# Shaping a minibinder for human C11orf68

The target is human UPF0696 protein C11orf68.

Target sequence: EDGFTAEHLAAEAMAADMDPWLVFDARTTPATELDAWLAKYPPSQVTRYGDPGSPNSEPVGWIAVYGQGYSPNSGDVQGLQAAWEALQTSGRPITPGTLRQLAITHHVLSGKWLMHLAPGFKLDHAWAGIARAVVEGQLQVAKVSPRAKEGGRQVICVYTDDFTDRLGVLEADSAIRAAGIKCLLTYKPDVYTYLGIYRANRWHLCPTLYESRFQLGGSARGSRVLDRANNVELT

Starting binder sequence: DPEEKEELIEKLIELIRRALERARRLAEEGRVDEAKWLLIKARIIAYIYAEMTGDPELVREVMREAVEILREIAEKTGDPKAEEALKLAEELLKSVE

The predicted pose of the binder on its target:
């Protein structure tokens, strides 16, 4: 639709992946140091390329917090990509079910809740709440993009370890809402990212598996969650 | 917008070049796992390019370069992880050529 918006965002994310990250790692850093770190590196002030007056003098691709229980999930991404190539030439239908099965077979099960916020207090406050939830153990790992250009929205990614574990994904949504976040959240399994599948694709796949909308007074979780693949409310 | 599309295509190609160059440098330093992840990323970017253009040739070019890089790592280091990754990359390349 909007030409290549998803592809532009993907290219920026790939570039960011290759630059240095600013990381608070709860596995090696005491939780008492988190507030000072958040004050030093608010995402609305950390600049992508180290602008004058920012807290960083070098490029920063991502700002991240790793929880105490975070165990990097390397999954069999090379095998996943190989199976994907074979599937495309096999003549078999490519459906959300086949992507799910590829992900399961190769243990590429991670996914993420995404939120987009403008630079400023609201973004920094949301990030601080998410970072605290990660360090306190309600969430496992999160990252936020740095400030890249004036007026541009930044993204917070909150990871879960198994997109097929619906309860776990919903628990992460609840933890995000408990941190006071009221904006729209969308959930994307990482398998789509590793195969380069974005919104405009020839198979008509939808990389967004779930949407979460804040709901005042209506739900114990504080949100309504929609399964995009089946157009079914889960909450 | 054809002009915006062409700029994005050029950006994707440059990102692939950057990822492959860094993977080769890491390989020369013996940092096999880091090199492997950059090769995976280059392929993801090539997938995006192929979808945008309808042209799969860049994916094949990235696969060929990945085989060359992995072969050099395996020969210089004898690392079993590099040898395994090389065999898989060679098998994959043969399946699409």
């Amino acid at each position: 639709e909007d030409g290549f918006t998803a592809e532009h965002l993907a290219a920026e994310a790939m570039a960011a992946d290759m630059d240095p990250w600013l990381v608070f790692d709860a596995r090696t850093t005491p939780a008492t140091e988190l507030d000072a770190w958040l004050a030093k590196y608010p995402p609305s002030q950390v600049t992508r390329y180290g602008d004058p007056g920012s807290p960083n003098s070098e490029p920063v691709g991502w700002i991240a917090v790793y929880g105490q229980g975070y165990s990097p999930n390397s999954g069999d991404v090379q095998g996943l990509q190989a199976a994907w190539e074979a599937l495309q030439t096999s003549g078999r239908p490519i459906t959300p079910g086949t992507l799910r099965q590829l992900a399961i077979t190769h243990h590429v099960l991670s996914g993420k809740w995404l939120m987009h916020l403008a630079p400023g207090f609201k973004l920094d406050h949301a990030w601080a709440g998410i970072a605290r939830a990660v360090v306190e153990g309600q969430l496992q790992v999160a990252k936020v993009s740095p400030r890249a250009k004036e007026g541009g929205r930044q993204v917070i990614c909150v990871y879960t370890d198994d997109f097929t574990d619906r309860l776990g994904v919903l628990e992460a949504d609840s933890a995000i809402r408990a941190a006071g976040i009221k904006c729209l959240l969308t959930y994307k399994p990482d398998v789509y990212t590793y195969l380069g599948i974005y919104r405009a694709n020839r198979w008509h796949l939808c990389p967004t598996l779930y949407e979460s909308r804040f709901q005042l007074g209506g739900s114990a979780r504080g949100s309504r969650v929609l399964d995009r693949a089946n157009n079914v409310e889960l909450t | 917008d054809p002009e915006e599309k062409e700029e994005l295509i050029e950006k994707l190609i440059e990102l692939i070049r950057r990822a492959l160059e860094r993977a080769r440098r890491l390989a020369e330093e013996g940092r096999v796992d880091e090199a492997k992840w950059l090769l995976i990323k280059a392929r993801i970017i090539a997938y995006i390019y192929a979808e945008m253009t309808g042209d799969p040739e860049l994916v094949r070019e990235v696969m060929r370069e990945a085989v060359e890089i992995l072969r050099e790592i395996a020969e210089k280091t004898g690392d079993p992880k590099a040898e395994e990754a090389l065999k898989l990359a060679e098998e994959l390349l043969k399946s699409v050529e």

All structures and effects here come from comparing computer predictions of the complex, and none is measured.

## Along the target's Gln78–Glu85 stretch

Step 1. Leu92, on binder helix 4, rests against the target's Ala82 and Glu85. What does a long, positive side chain do here, in p.Leu92Arg?

Result: Predicted affinity is essentially unchanged, and the starting design remains the parent sequence. Arg92 touches the target's Gln78 and Ala82 but forms no salt bridge with Glu85.

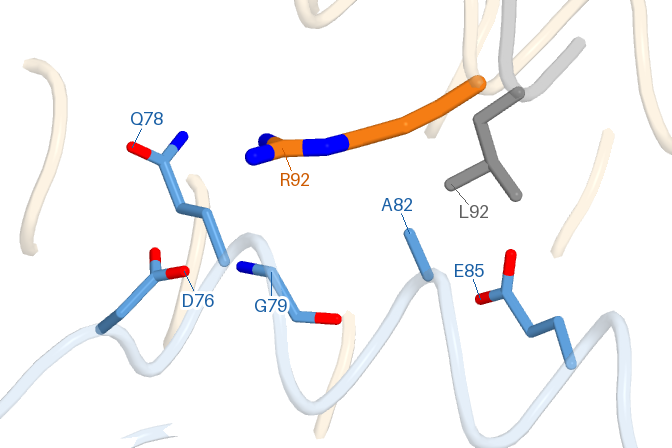
The p.Leu92Arg site, with the old side chain gray, the new one orange, and target residues including Gln78, Ala82 and Glu85 blue. Here and below, any dashes link polar atoms that lie close in one sampled model; the discussion ignores those that don't recur across predictions.

Step 2. Arg43, on binder helix 2, hydrogen-bonds to the target's Gln81. What happens when it loses its charge and Leu92 shrinks, in p.Arg43Met + p.Leu92Ala?

Result: Computed binding goes up, and both replacements are kept. Met43 only grazes the target, Ala92 retains leucine's partners, and the backbone of binder Ile40 now hydrogen-bonds to Gln81. A small residue at 92 may let the helices settle together, although the two effects cannot be separated.

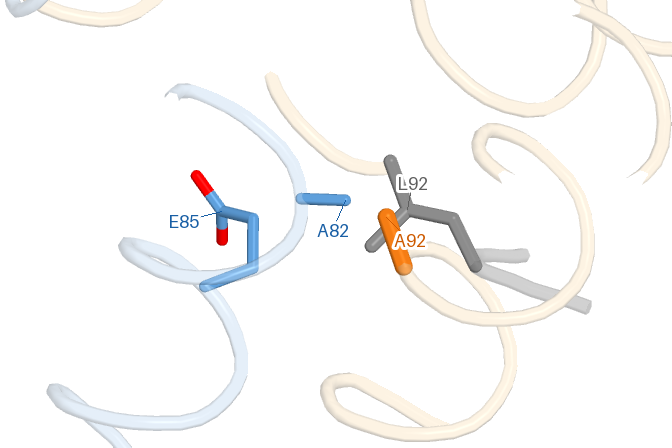
The p.Leu92Ala replacement beside target Ala82 and Glu85.

Step 3. Binder Met43 hardly reaches the target's Gln81 and Glu85. How does the branched alternative p.Met43Leu compare?

Result: It slightly outperforms the parent sequence in silico and is carried forward. Leu43 lies against Gln81, perhaps because a less flexible side chain holds that contact more steadily.

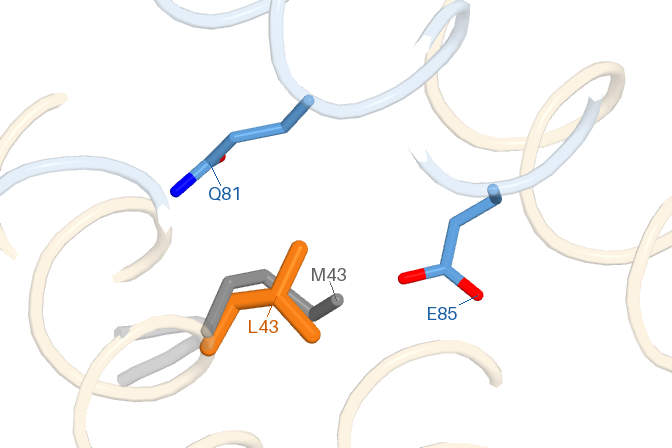
The p.Met43Leu replacement with target Gln81 and Glu85.

Step 4. Binder Leu43 touches target Gln81, and binder Ala92 touches target Ala82. What if both become positive, in p.Leu43Arg + p.Ala92Lys?

Result: Predicted affinity falls, so the pair is dropped. Arg43 and Lys92 hydrogen-bond to the target backbone at Gln81 and Glu85 respectively. Renewed bulk at 92 may cost more than these bonds return.

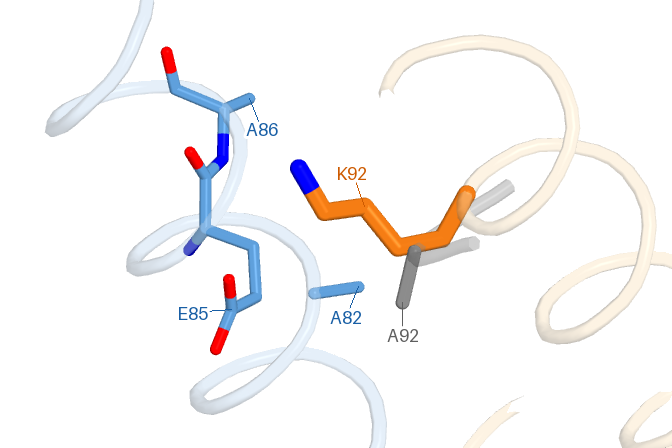
The p.Ala92Lys replacement near target Ala82, Glu85 and Ala86.

Step 5. Lys36, on binder helix 2, skims the target's Gln78. How does arginine at 43 fare alongside a change there, in p.Lys36Arg + p.Leu43Arg?

Result: The predicted effect is slightly positive, and both enter the parent sequence. Arg36 stays peripheral, while Arg43 forms a salt bridge with target Glu85. Arginine thus seems acceptable at 43, which casts suspicion on Lys92 in the previous step.

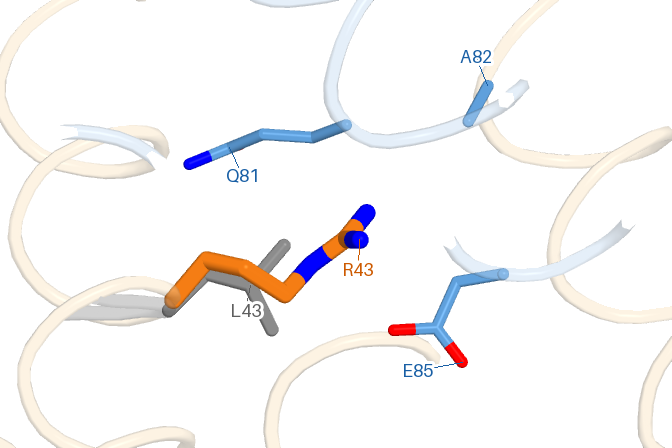
The p.Leu43Arg replacement facing target Gln81, Ala82 and Glu85.

Step 6. Binder Arg36 only brushes target Gln78, and Arg60, on binder helix 3, has no stable contact with the target. What follows from p.Arg36Lys + p.Arg60Glu?

Result: Computed binding goes up a little, and both replacements stay. The contacts are unchanged and do not explain the gain.

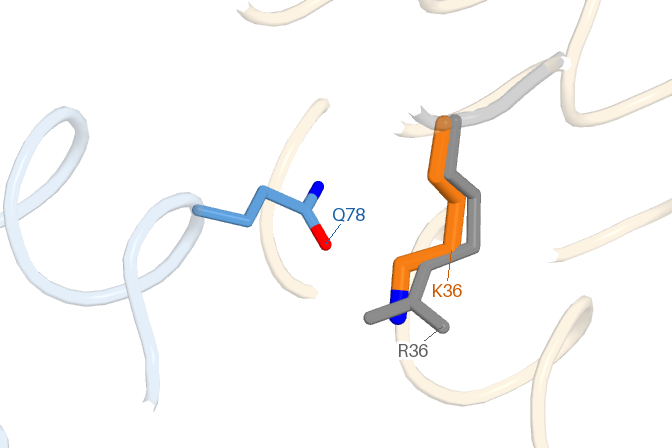
The p.Arg36Lys replacement near target Gln78.

Step 7. Ala85, on binder helix 4, hydrogen-bonds through its backbone to target Gln78. What comes of enlarging it while reverting position 60, in p.Glu60Arg + p.Ala85Arg?

Result: This variant underperforms in silico and is set aside. Arg85 keeps the backbone bond and adds packing against Gln78, so the contacts offer no clear cause for the decline.

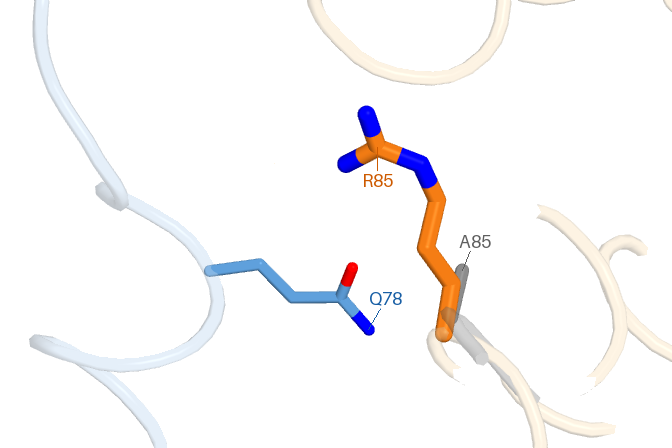
The p.Ala85Arg replacement beside target Gln78.

## The target's Arg202 loop and Met14–Met18 patch

Step 8. Glu51, on binder helix 2, lies against the target's Arg202, forming a salt bridge and a hydrogen bond to its backbone. What is the effect of p.Glu51Val?

Result: Predicted affinity holds about level, and the parent sequence stands. Val51 gives up those interactions and only grazes target Ala200 and Asn201. The charge pair may be worth little overall, as is common when water competes for both partners.

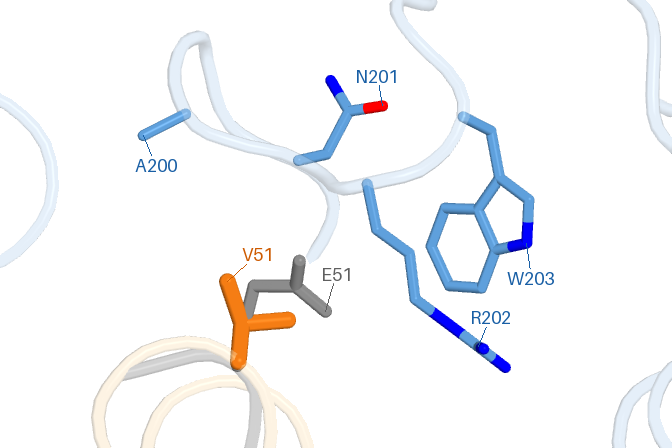
The p.Glu51Val replacement by target Ala200, Asn201, Arg202 and Trp203.

Step 9. Ala19, on binder helix 1, scarcely reaches the target's Met18. What does the longer side chain of p.Ala19Met do?

Result: Computed binding hardly moves, so alanine stays. Met19 meets target Met14 and Met18, but binder Leu38 loses its contact with Met18, suggesting that one hydrophobic contact is traded for another.

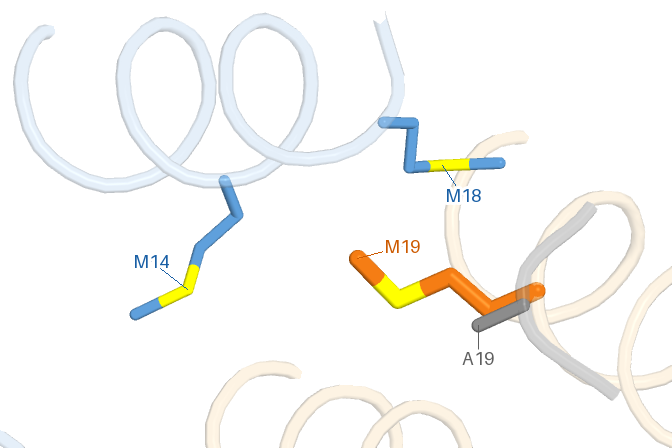
The p.Ala19Met replacement with target Met14 and Met18.

## Binder helix 2 and its neighbours

Step 10. Neither Leu39 nor Glu60 of the binder touches the target consistently. How does p.Leu39Phe + p.Glu60Arg fare?

Result: The predicted effect is negative, and neither is kept. Both new residues remain off the interface, yet binder Arg43 loses its salt bridge to target Glu85. An indirect disturbance of helix 2 is one possible cause.

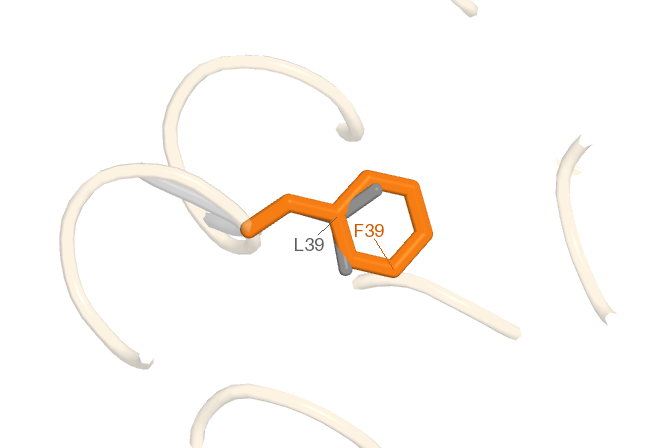
The p.Leu39Phe replacement, with no target residue near enough to draw.

Step 11. Binder Arg43 leans on target Gln81 and pairs with Glu85. What happens with the same charge on a slimmer side chain, in p.Arg43Lys?

Result: Predicted affinity rises slightly, and Lys43 joins the parent sequence. It preserves both interactions and also packs against Glu85, which suggests a closer fit. Binder Trp37 meanwhile shifts from target Ser74, Val77 and Tyr194 to Asp17 and Met18, so the gain may not be purely local.

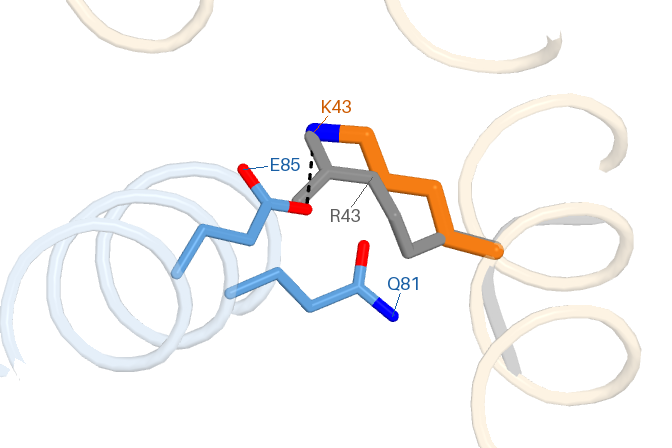
The p.Arg43Lys replacement beside target Gln81 and Glu85.

Step 12. In the binder, Lys43 pairs with target Glu85, Glu60 lies off the interface, and Ala92 touches target Ala82. Where does p.Lys43Arg + p.Glu60Arg + p.Ala92Val lead?

Result: Computed binding goes down sharply, and the set is discarded. Arg43 hydrogen-bonds to target Gln81 but lacks the salt bridge, and binder Ile40 loses its backbone bond to Gln81. Val92 touches Ala82 and Glu85, where its branched shape may hinder close seating, though this step does not isolate it.

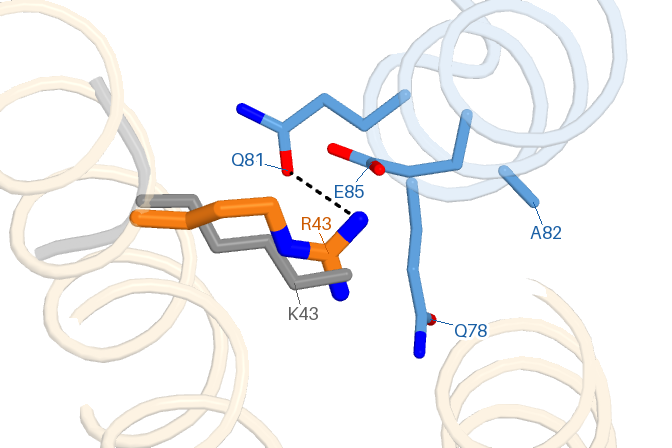
The p.Lys43Arg replacement among target Gln78, Gln81, Ala82 and Glu85.

Step 13. Binder Ile40 covers target Val77, binder Leu88 meets target Gln78 and Ala82, and binder Val96 meets target Glu85 and Thr89. What if all three turn polar, in p.Ile40Asp + p.Leu88Ser + p.Val96Ser?

Result: The variant underperforms by a wide margin in silico and is not kept. Both serines nearly lose touch with the target, and Asp40 puts a charge against nonpolar Val77. Lost hydrophobic packing is the likely cause, with each replacement's share unknown.

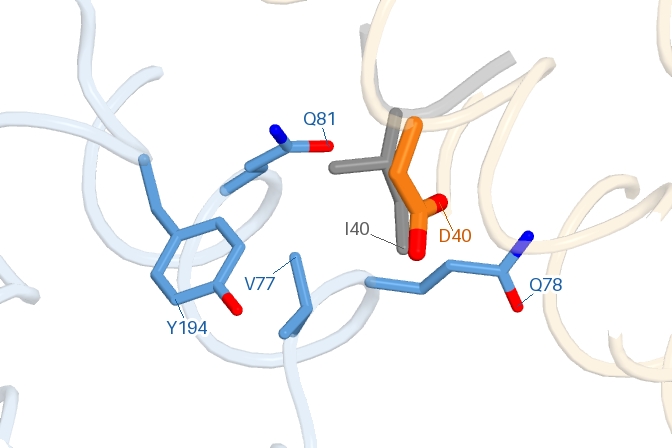
The p.Ile40Asp replacement with target Val77, Gln78, Gln81 and Tyr194.

Step 14. Binder Val32, on helix 2, has no lasting target contact, nor does Glu60, while Lys43 engages target Gln81 and Glu85. What does p.Val32Pro + p.Lys43Arg + p.Glu60Arg do?

Result: Predicted affinity falls slightly, leaving the parent sequence in place. Arg43 keeps the salt bridge but not the packing against Glu85. Pro32 stays off the target, though it might perturb its own helix.

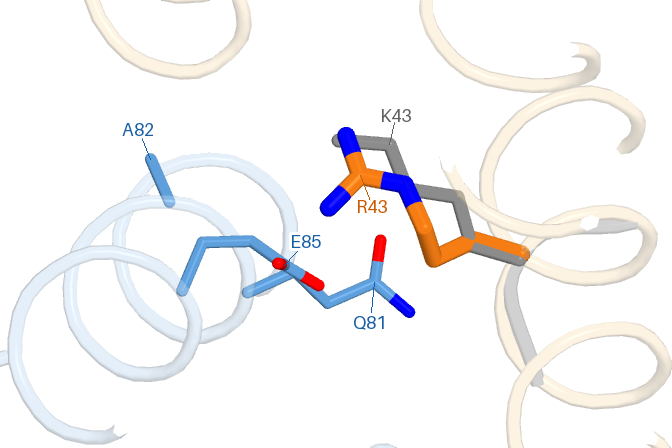
The p.Lys43Arg replacement near target Gln81, Ala82 and Glu85.

Step 15. What if the noncontacting binder Val32 becomes leucine instead, in p.Val32Leu + p.Lys43Arg + p.Glu60Arg?

Result: The predicted effect is about neutral, and the parent sequence is retained. Leu32 makes no regular target contact, and Arg43 again pairs with target Glu85. The two shared arginines therefore seem to cost little, pointing to Val92 as the main liability in step 12.

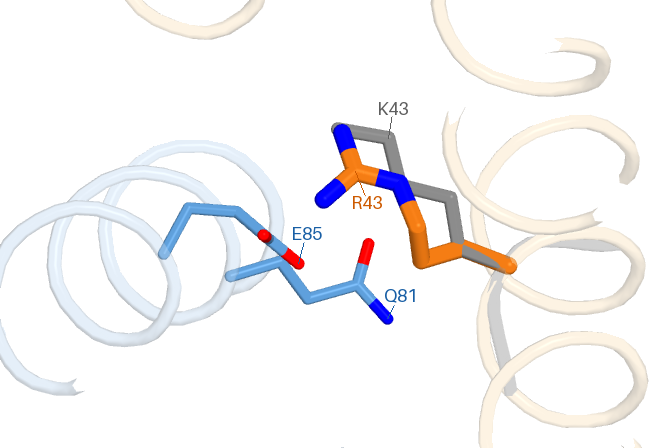
The p.Lys43Arg replacement with target Gln81 and Glu85.

## The whole interface

The best design comes from step 11. It differs from the start by p.Arg43Lys + p.Arg60Glu + p.Leu92Ala and far outperforms it in silico.

Final binder sequence: DPEEKEELIEKLIELIRRALERARRLAEEGRVDEAKWLLIKAKIIAYIYAEMTGDPELVEEVMREAVEILREIAEKTGDPKAEEALKLAEEALKSVE

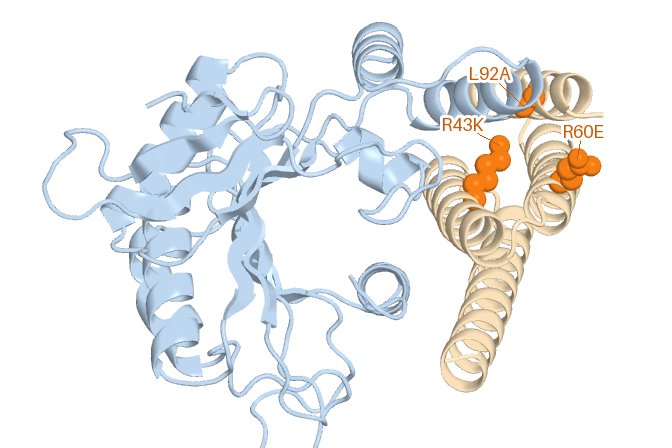
The final complex, with the target pale blue, the binder pale orange, and side chains that differ from the start as orange spheres.

The predictions favor a close fit along the target's Val77–Thr89 helix. On the binder, that means a small alanine at 92 facing target Ala82, and hydrophobic residues at 40, 88 and 96, tested only as a group. At 43, lysine paired with target Glu85 has a slight edge over arginine, although uncharged residues are tolerated.

The modelled interface also rests on binder positions never varied: Leu8, Leu15, Ile44, Ile45, Tyr47, Ile48 and Met52 supply nonpolar packing, while Lys11 and Lys41 pair with target Glu12 and Asp17. The charge at binder position 51 appears dispensable, extra bulk at 19 brings no clear gain, and any benefit of Glu60 is uncertain.

The predictions argue against enlarging binder position 92 or making 40, 88 and 96 polar together and, more tentatively, against Phe39 and Arg85.